TusA is a small bacterial sulfur-carrier protein. The site of interest is its strand from near the N terminus, with the loops at either end and a neighbouring helix. The binder is a nanobody, numbered sequentially rather than by an antibody scheme. All structures and outcomes here are computed, and none comes from an assay.

Target sequence: MSVEFSLSVDARKMNCPLPILKMKRAIDTLEIGQNLELIATDPGSVADVNAWCRQTKHELLSEKQEGIEYFFYVKKTH

Starting nanobody: QVQLQESGGGLVQAGGSLRLSCAASGSSLKVYSDGWYRQAPGKQRELLASITIGGSTDYADSVKDRFTISRDNAKNTVYLQINSLKPEDTAVYYCNSLREIAEGIYRHYWGQGTQVTVSS

Structure prediction before any mutation:
């Protein structure tokens, strides 16, 4: 099932922690309850996004991998 | 802010055709892609067609032989030609534009919708 999102953040070809920093900046532009898509190619992003969502209390709705690309769908909860 | 305005909806008999238009105004943000969605009462909104700024198109299987998306870059307008209409095509049709708001950050913008009603 696809997640609808308001914002897509292209963080491909970025190494940790750059994808998280870009997502953090982008989520500040959302309204509470809106979703973003983060696209990354660094496999370290999987652990980093999960940890960031746990720490910040934003909701990780789903994640998937297509080839070398990792997709994360995150809801702004606050 | 980008504003999107749909037009071209209305009442049409089964087998008929309509051309929906979506005019964008209010910003010079680069278009990444445009799309058309519809939502019938009691159903989830579904993606029907998309077109990138480079002209690559994609269609839902349910409509790909009947619907055609196109874009007029000079008018900043996207079209959906909807042919061979059936009563089950009755829905509110929404346009959507995916725009770059910062390097590598894209935002979806939505129109208010235009009603299409297909009578038998």
């Amino acid at each position: 099932m696809s997640v609808e999102f308001s914002l897509s953040v292209d963080a491909r070809k970025m190494n940790c922690p750059l994808p998280i920093l870009k997502m953090k900046r982008a989520i500040d532009t959302l309204e509470i309850g809106q979703n973003l898509e983060l696209i990354a190619t660094d496999p370290g992003s999987v652990a980093d996004v999960n940890a960031w969502c746990r720490q910040t209390k934003h909701e990780l709705l789903s994640e998937k991998q297509e080839g070398i690309e990792y997709f994360f769908y995150v809801k702004k909860t606050h | 802010q980008v504003q999107l305005q749909e037009s071209g909806g209305g009442l049409v008999q089964a087998g008929g055709s309509l051309r929906l238009s979506c005019a964008a105004s209010g910003s010079s943000l680069k278009v990444y892609s445009d799309g058309w969605y519809r939502q019938a009462p009691g159903k989830q909104r579904e993606l029907l067609a998309s077109i990138t700024i480079g002209g690559s198109t994609d269609y839902a299987d349910s409509v790909k032989d009947r619907f055609t998306i196109s874009r007029d870059n000079a008018k900043n307008t996207v079209y959906l030609q909807i042919n061979s209409l059936k009563p089950e095509d009755t829905a509110v049709y929404y346009c959507n534009s995916l725009r770059e708001i910062a390097e590598g950050i894209y935002r979806h913008y939505w129109g208010q919708g235009t009603q299409v009603t297909v009578s038998s």

The nanobody's CDR3 lies along the strand, with residues 104, 106 and 108 making backbone hydrogen bonds to the target's Asp10, Ser8 and Ser6. Its framework Arg45 forms a salt bridge with target Glu4. Mutations are always in the nanobody, and each mutant is built on, and compared with, the best design so far, the working design.

## Mutant 1

Gly104Arg, Tyr106Ala and His108Thr replace all three backbone-paired residues, including side chains resting on target Phe5, Ser6 and Ser8. Predicted affinity decreases sharply. The complex cannot be modelled reliably, and no one mutation can be blamed.

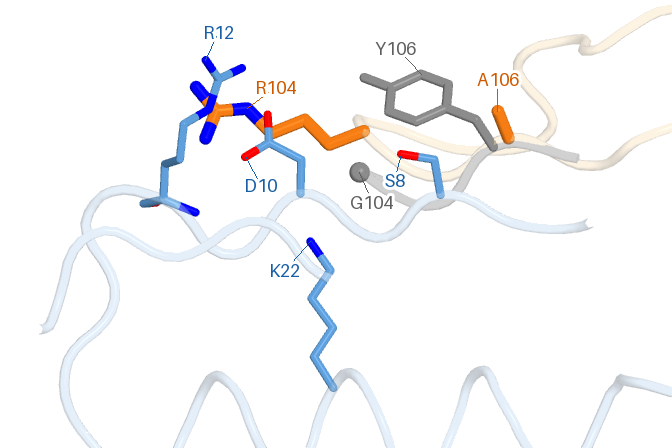
Gly104Arg and Tyr106Ala near target Ser8, Asp10, Arg12 and Lys22, with old side chains gray, new ones orange and target residues blue. Only one of the repeated predictions is pictured each time, with dashes for its possible hydrogen bonds; some don't hold up in repeat predictions, and the text doesn't count them.

## Mutant 2

Tyr106His and Arg107Ser alter the tyrosine over target Ser8 and the arginine that contacts Leu7 and hydrogen-bonds to Thr29. The pair is predicted to impair binding severely. No dependable placement emerges; losing the arginine's reach may contribute.

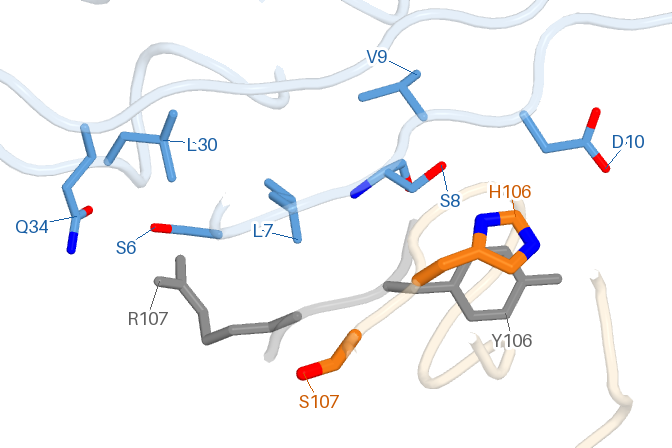
Tyr106His and Arg107Ser beside target residues Ser6 to Asp10.

## Mutant 3

Ile53Arg changes a CDR2 residue with no lasting target contact. Predicted affinity is essentially unchanged. The arginine finds no partner either, and the starting design stays.

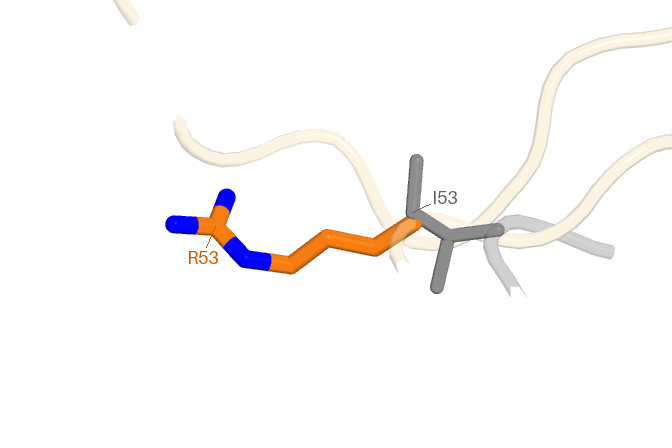
Ile53Arg, with no target residue close enough to draw.

## Mutant 4

Gly104Arg and Tyr106Ala return, now with Ile105Leu, whose isoleucine touches target Leu7, Lys22 and Ala26. This mutant comes out ahead in the prediction and becomes the working design.

Arg104 keeps the backbone pairing, adds a salt bridge to target Asp10, hydrogen-bonds to the backbone of Asp10 and Arg12, and lies against Met14 and Lys22. Leu105 retains only Leu7, and Ala106 only its backbone bond. The nanobody's Trp110 reaches Glu4, while Glu103 loses its bond to Lys22 and Arg107 its bonds to Thr29. The new arginine network plausibly outweighs these losses, though three mutations share the result.

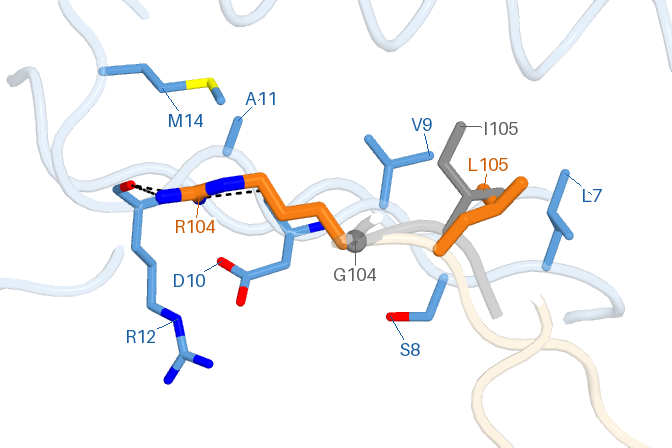
Gly104Arg and Ile105Leu with target Leu7, Asp10, Arg12 and Met14.

## Mutant 5

Leu105Val and Arg107Ala shorten two side chains that lean on target Leu7. Together they are predicted to impair binding. Both replacements merely graze the strand, suggesting that Leu7 needs longer partners.

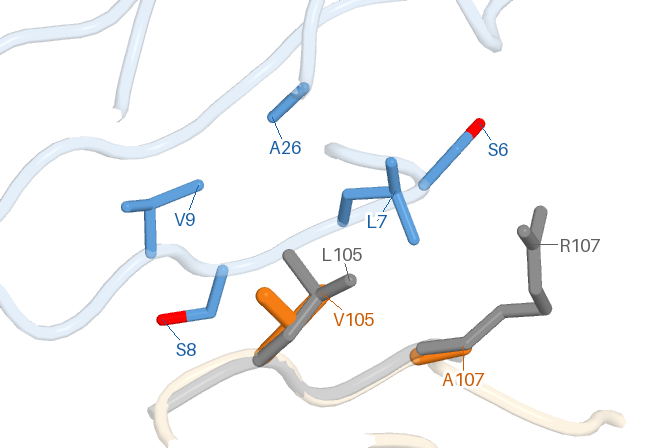
Leu105Val and Arg107Ala near target Ser6, Leu7 and Ser8.

## Mutant 6

Asp58Thr changes a CDR2 residue without steady contacts, and Arg107Phe replaces the arginine on target Leu7. Predicted affinity decreases. The ring contacts Ser6 and Leu7, but the nanobody's Trp110 leaves Glu4, so bulk at 107 may not be enough.

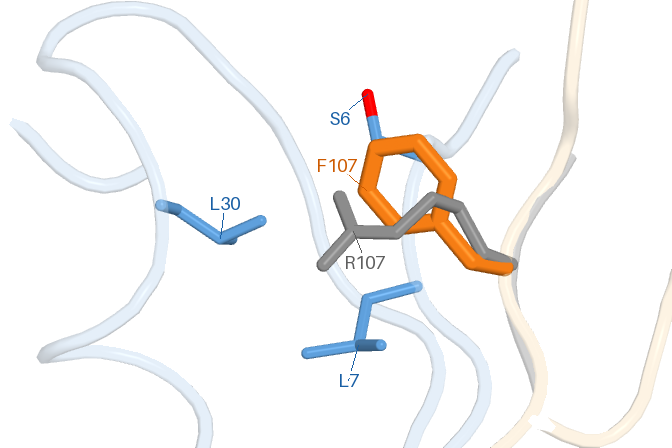
Arg107Phe beside target Ser6, Leu7 and Leu30.

## Mutant 7

Arg104Gly removes only the side chain that engages target Asp10, Arg12 and Met14. The mutant falls far behind in the prediction, with no trustworthy binding mode. Glycine could still pair through its backbone, so the arginine side chain appears to anchor this design.

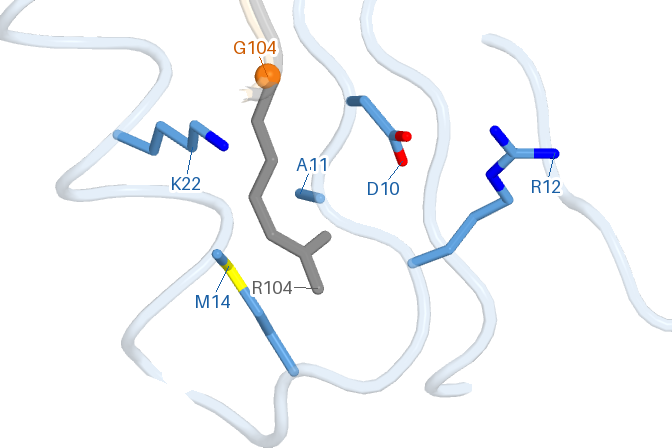
Arg104Gly with target Asp10, Arg12, Met14 and Lys22.

## Mutant 8

Ile101Asn, Arg104Asp and His108Glu alter a glancing contact with target Leu7, the Asp10 salt bridge and the histidine on Phe5. Predicted affinity drops steeply, and the nanobody's position becomes uncertain. An aspartate facing Asp10 should be repelled, though the other mutations may also matter.

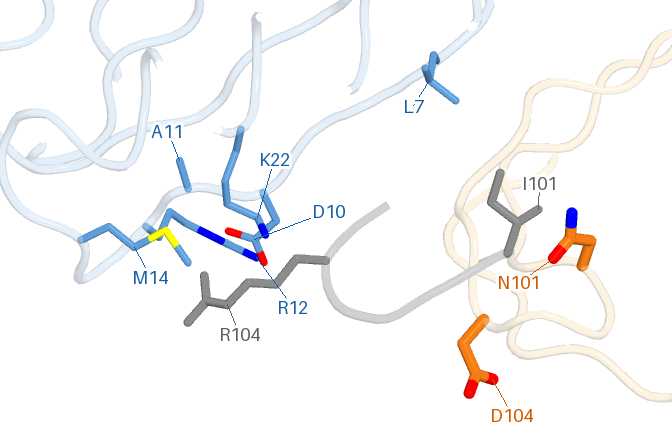
Arg104Asp and Ile101Asn laid onto the earlier pose, near target Leu7, Asp10 and Arg12.

## Mutant 9

Ala106Tyr restores the original residue where alanine makes just a backbone bond to target Ser8. The mutation is predicted to impair binding. Tyrosine keeps that bond but adds no contact, so its bulk apparently brings nothing to offset the cost of accommodating it.

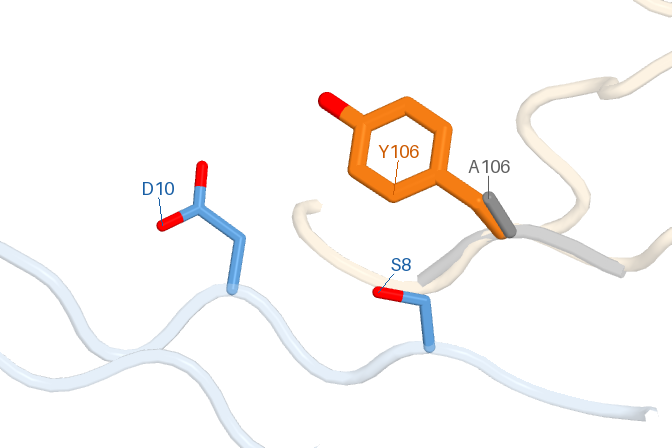
Ala106Tyr beside target Ser8 and Asp10.

## Mutant 10

Arg104Pro, Arg107Thr and His108Phe replace residues contacting target Asp10, Leu7 and Phe5, respectively. The combination comes out far behind in the prediction and yields no convincing complex. Proline lacks both arginine's charge and a backbone NH, making it a likely contributor.

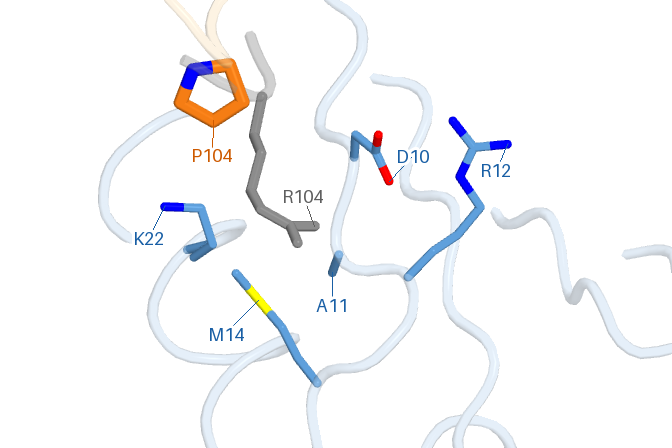
Arg104Pro laid onto the earlier pose, near target Asp10, Arg12 and Met14.

## Mutant 11

Leu98Phe changes a residue brushing target Phe5 and Ser8, Arg104Lys the partner of Asp10, and Leu105Pro a partner of Leu7. Binding is predicted to suffer greatly, and the docking is unresolved. Proline may disrupt the strand pairing, so this says little about lysine alone.

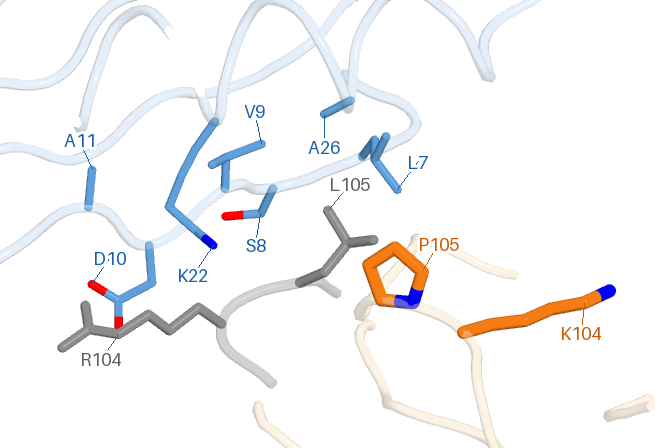
Arg104Lys and Leu105Pro laid onto the earlier pose, near target Leu7, Asp10 and Lys22.

## Mutant 12

His108Thr replaces the histidine that rests on target Phe5 and pairs with the Ser6 backbone. Predicted affinity increases greatly, and this becomes the working design.

Threonine keeps the pairing, sits against Ser6 and adds a hydrogen bond to the Phe5 backbone, while the nanobody's Leu47 gains contact with Ser2. A short, strand-favoring residue with a hydroxyl seems well suited here. This design differs from mutant 1 only in having leucine instead of isoleucine at 105, so that choice matters in this setting, although the contacts do not explain why.

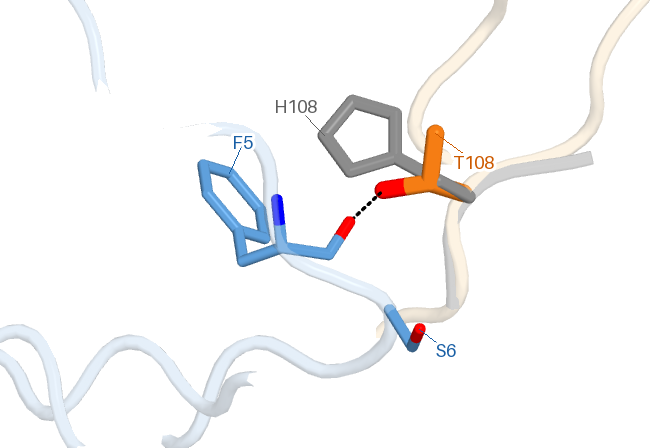
His108Thr with target Phe5 and Ser6.

## Mutant 13

Arg107Gly deletes a side chain lying on target Leu7. It is predicted to impair binding severely, leaving no credible arrangement of the two proteins. Lost packing and a more flexible backbone could both be responsible.

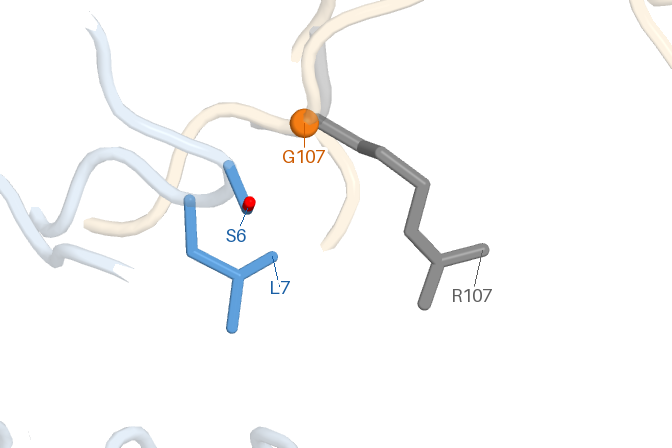
Arg107Gly laid onto the earlier pose, beside target Ser6 and Leu7.

## Mutant 14

Tyr32Lys in CDR1 and Ser56Arg in CDR2 change residues with no persistent target contact. The pair is predicted to improve binding, and both enter the working design. Neither new side chain engages the target steadily, so contacts do not account for the gain.

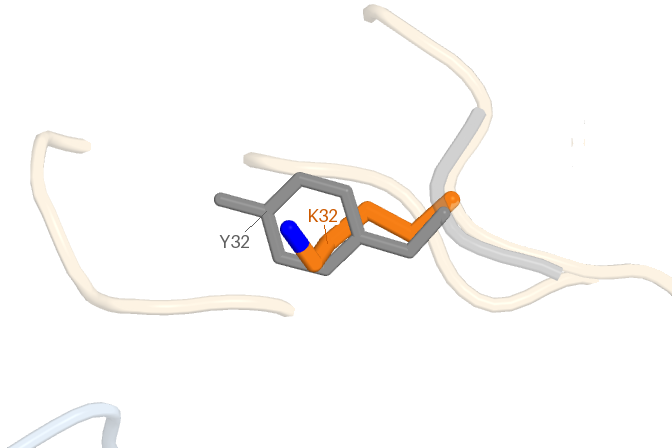
Tyr32Lys, with no target residue close enough to draw.

## Mutant 15

Leu98Tyr, Arg107Gly and Thr108Ile alter the leucine against target Phe5, the arginine on Leu7 and the threonine bonded to the Phe5 backbone. Predicted affinity decreases markedly. Tyr98 still meets Phe5 and Ile108 spreads from Phe5 to Ser8, but the threonine's extra bond is gone and Gly107 hardly reaches the strand. Wider nonpolar contact apparently cannot compensate.

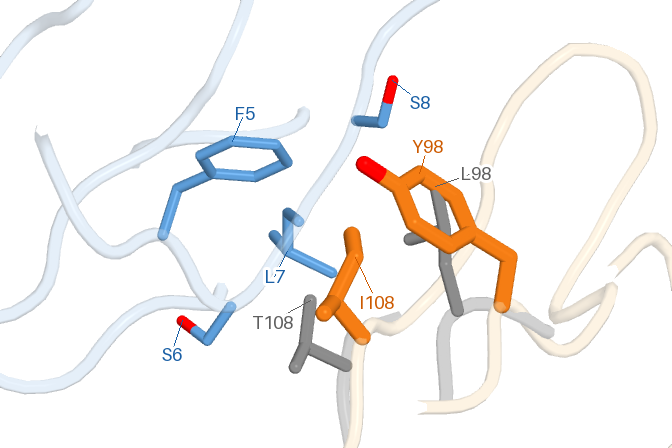
Thr108Ile and Leu98Tyr along target Phe5 to Ser8.

## Mutant 16

Thr108Ile alone replaces the threonine that bonds to target Phe5 and sits against Ser6. It comes out behind in the prediction. Isoleucine touches both and keeps the Ser6 pairing, but the Phe5 hydrogen bond disappears and the nanobody's Arg107 slips off Leu7. Since both residues are beta-branched, the hydroxyl is probably the important difference.

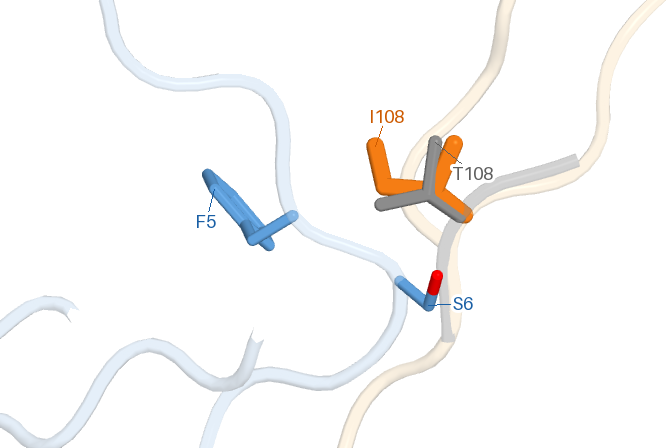
Thr108Ile with target Phe5 and Ser6.

## Mutant 17

Leu105Arg puts a charge in place of the leucine against target Leu7. The mutation is predicted to impair binding greatly. The nanobody docks differently, with the arginine only skimming Leu7 and Ser8, which suggests that this spot needs a nonpolar side chain.

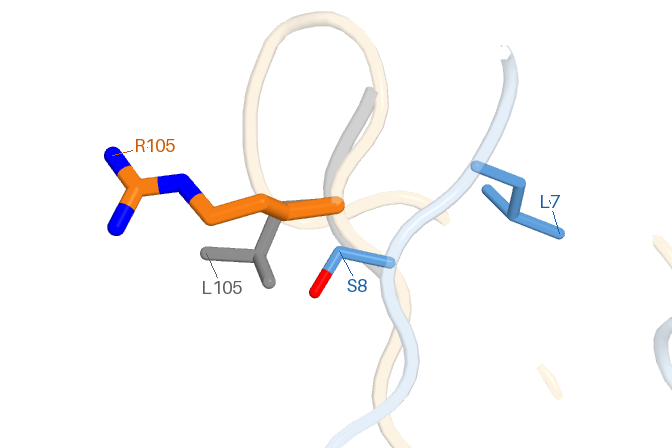
Leu105Arg near target Leu7 and Ser8, with the old binder laid onto the new pose.

## What the target favors

The best design is mutant 14, carrying Tyr32Lys, Ser56Arg, Gly104Arg, Ile105Leu, Tyr106Ala and His108Thr. Its interface is modelled confidently, and its predicted binding is far better than that of the starting nanobody.

Final nanobody: QVQLQESGGGLVQAGGSLRLSCAASGSSLKVKSDGWYRQAPGKQRELLASITIGGRTDYADSVKDRFTISRDNAKNTVYLQINSLKPEDTAVYYCNSLREIAERLARTYWGQGTQVTVSS

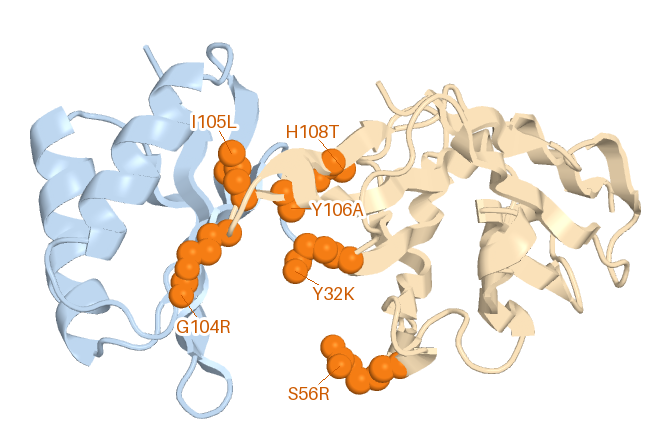
The final complex, with the target pale blue, the nanobody pale orange and side chains that differ from the start as orange spheres.

The predictions favor a CDR3 that pairs backbone to backbone with TusA's Ser6, Ser8 and Asp10 and is secured at both ends. At one end, arginine at 104 supplies a salt bridge to Asp10 and hydrogen bonds to the adjoining loop. At the other, threonine at 108 bonds to the Phe5 backbone. Between them, leucine at 105 and the long arginine at 107 cover the target's Leu7, and alanine serves better than tyrosine at 106.

The nanobody's Arg45 and Trp110 support this by meeting target Glu4, as do Leu47 at Ser2 and Leu98 at Phe5. Lys32 and Arg56 are favored as a pair, for no evident structural reason.

The predictions argue against glycine at 104 or 107, arginine or isoleucine at 105, and histidine or isoleucine at 108. Prolines within the paired segment and acidic residues facing the strand also look unfavorable, though they appear only alongside other mutations.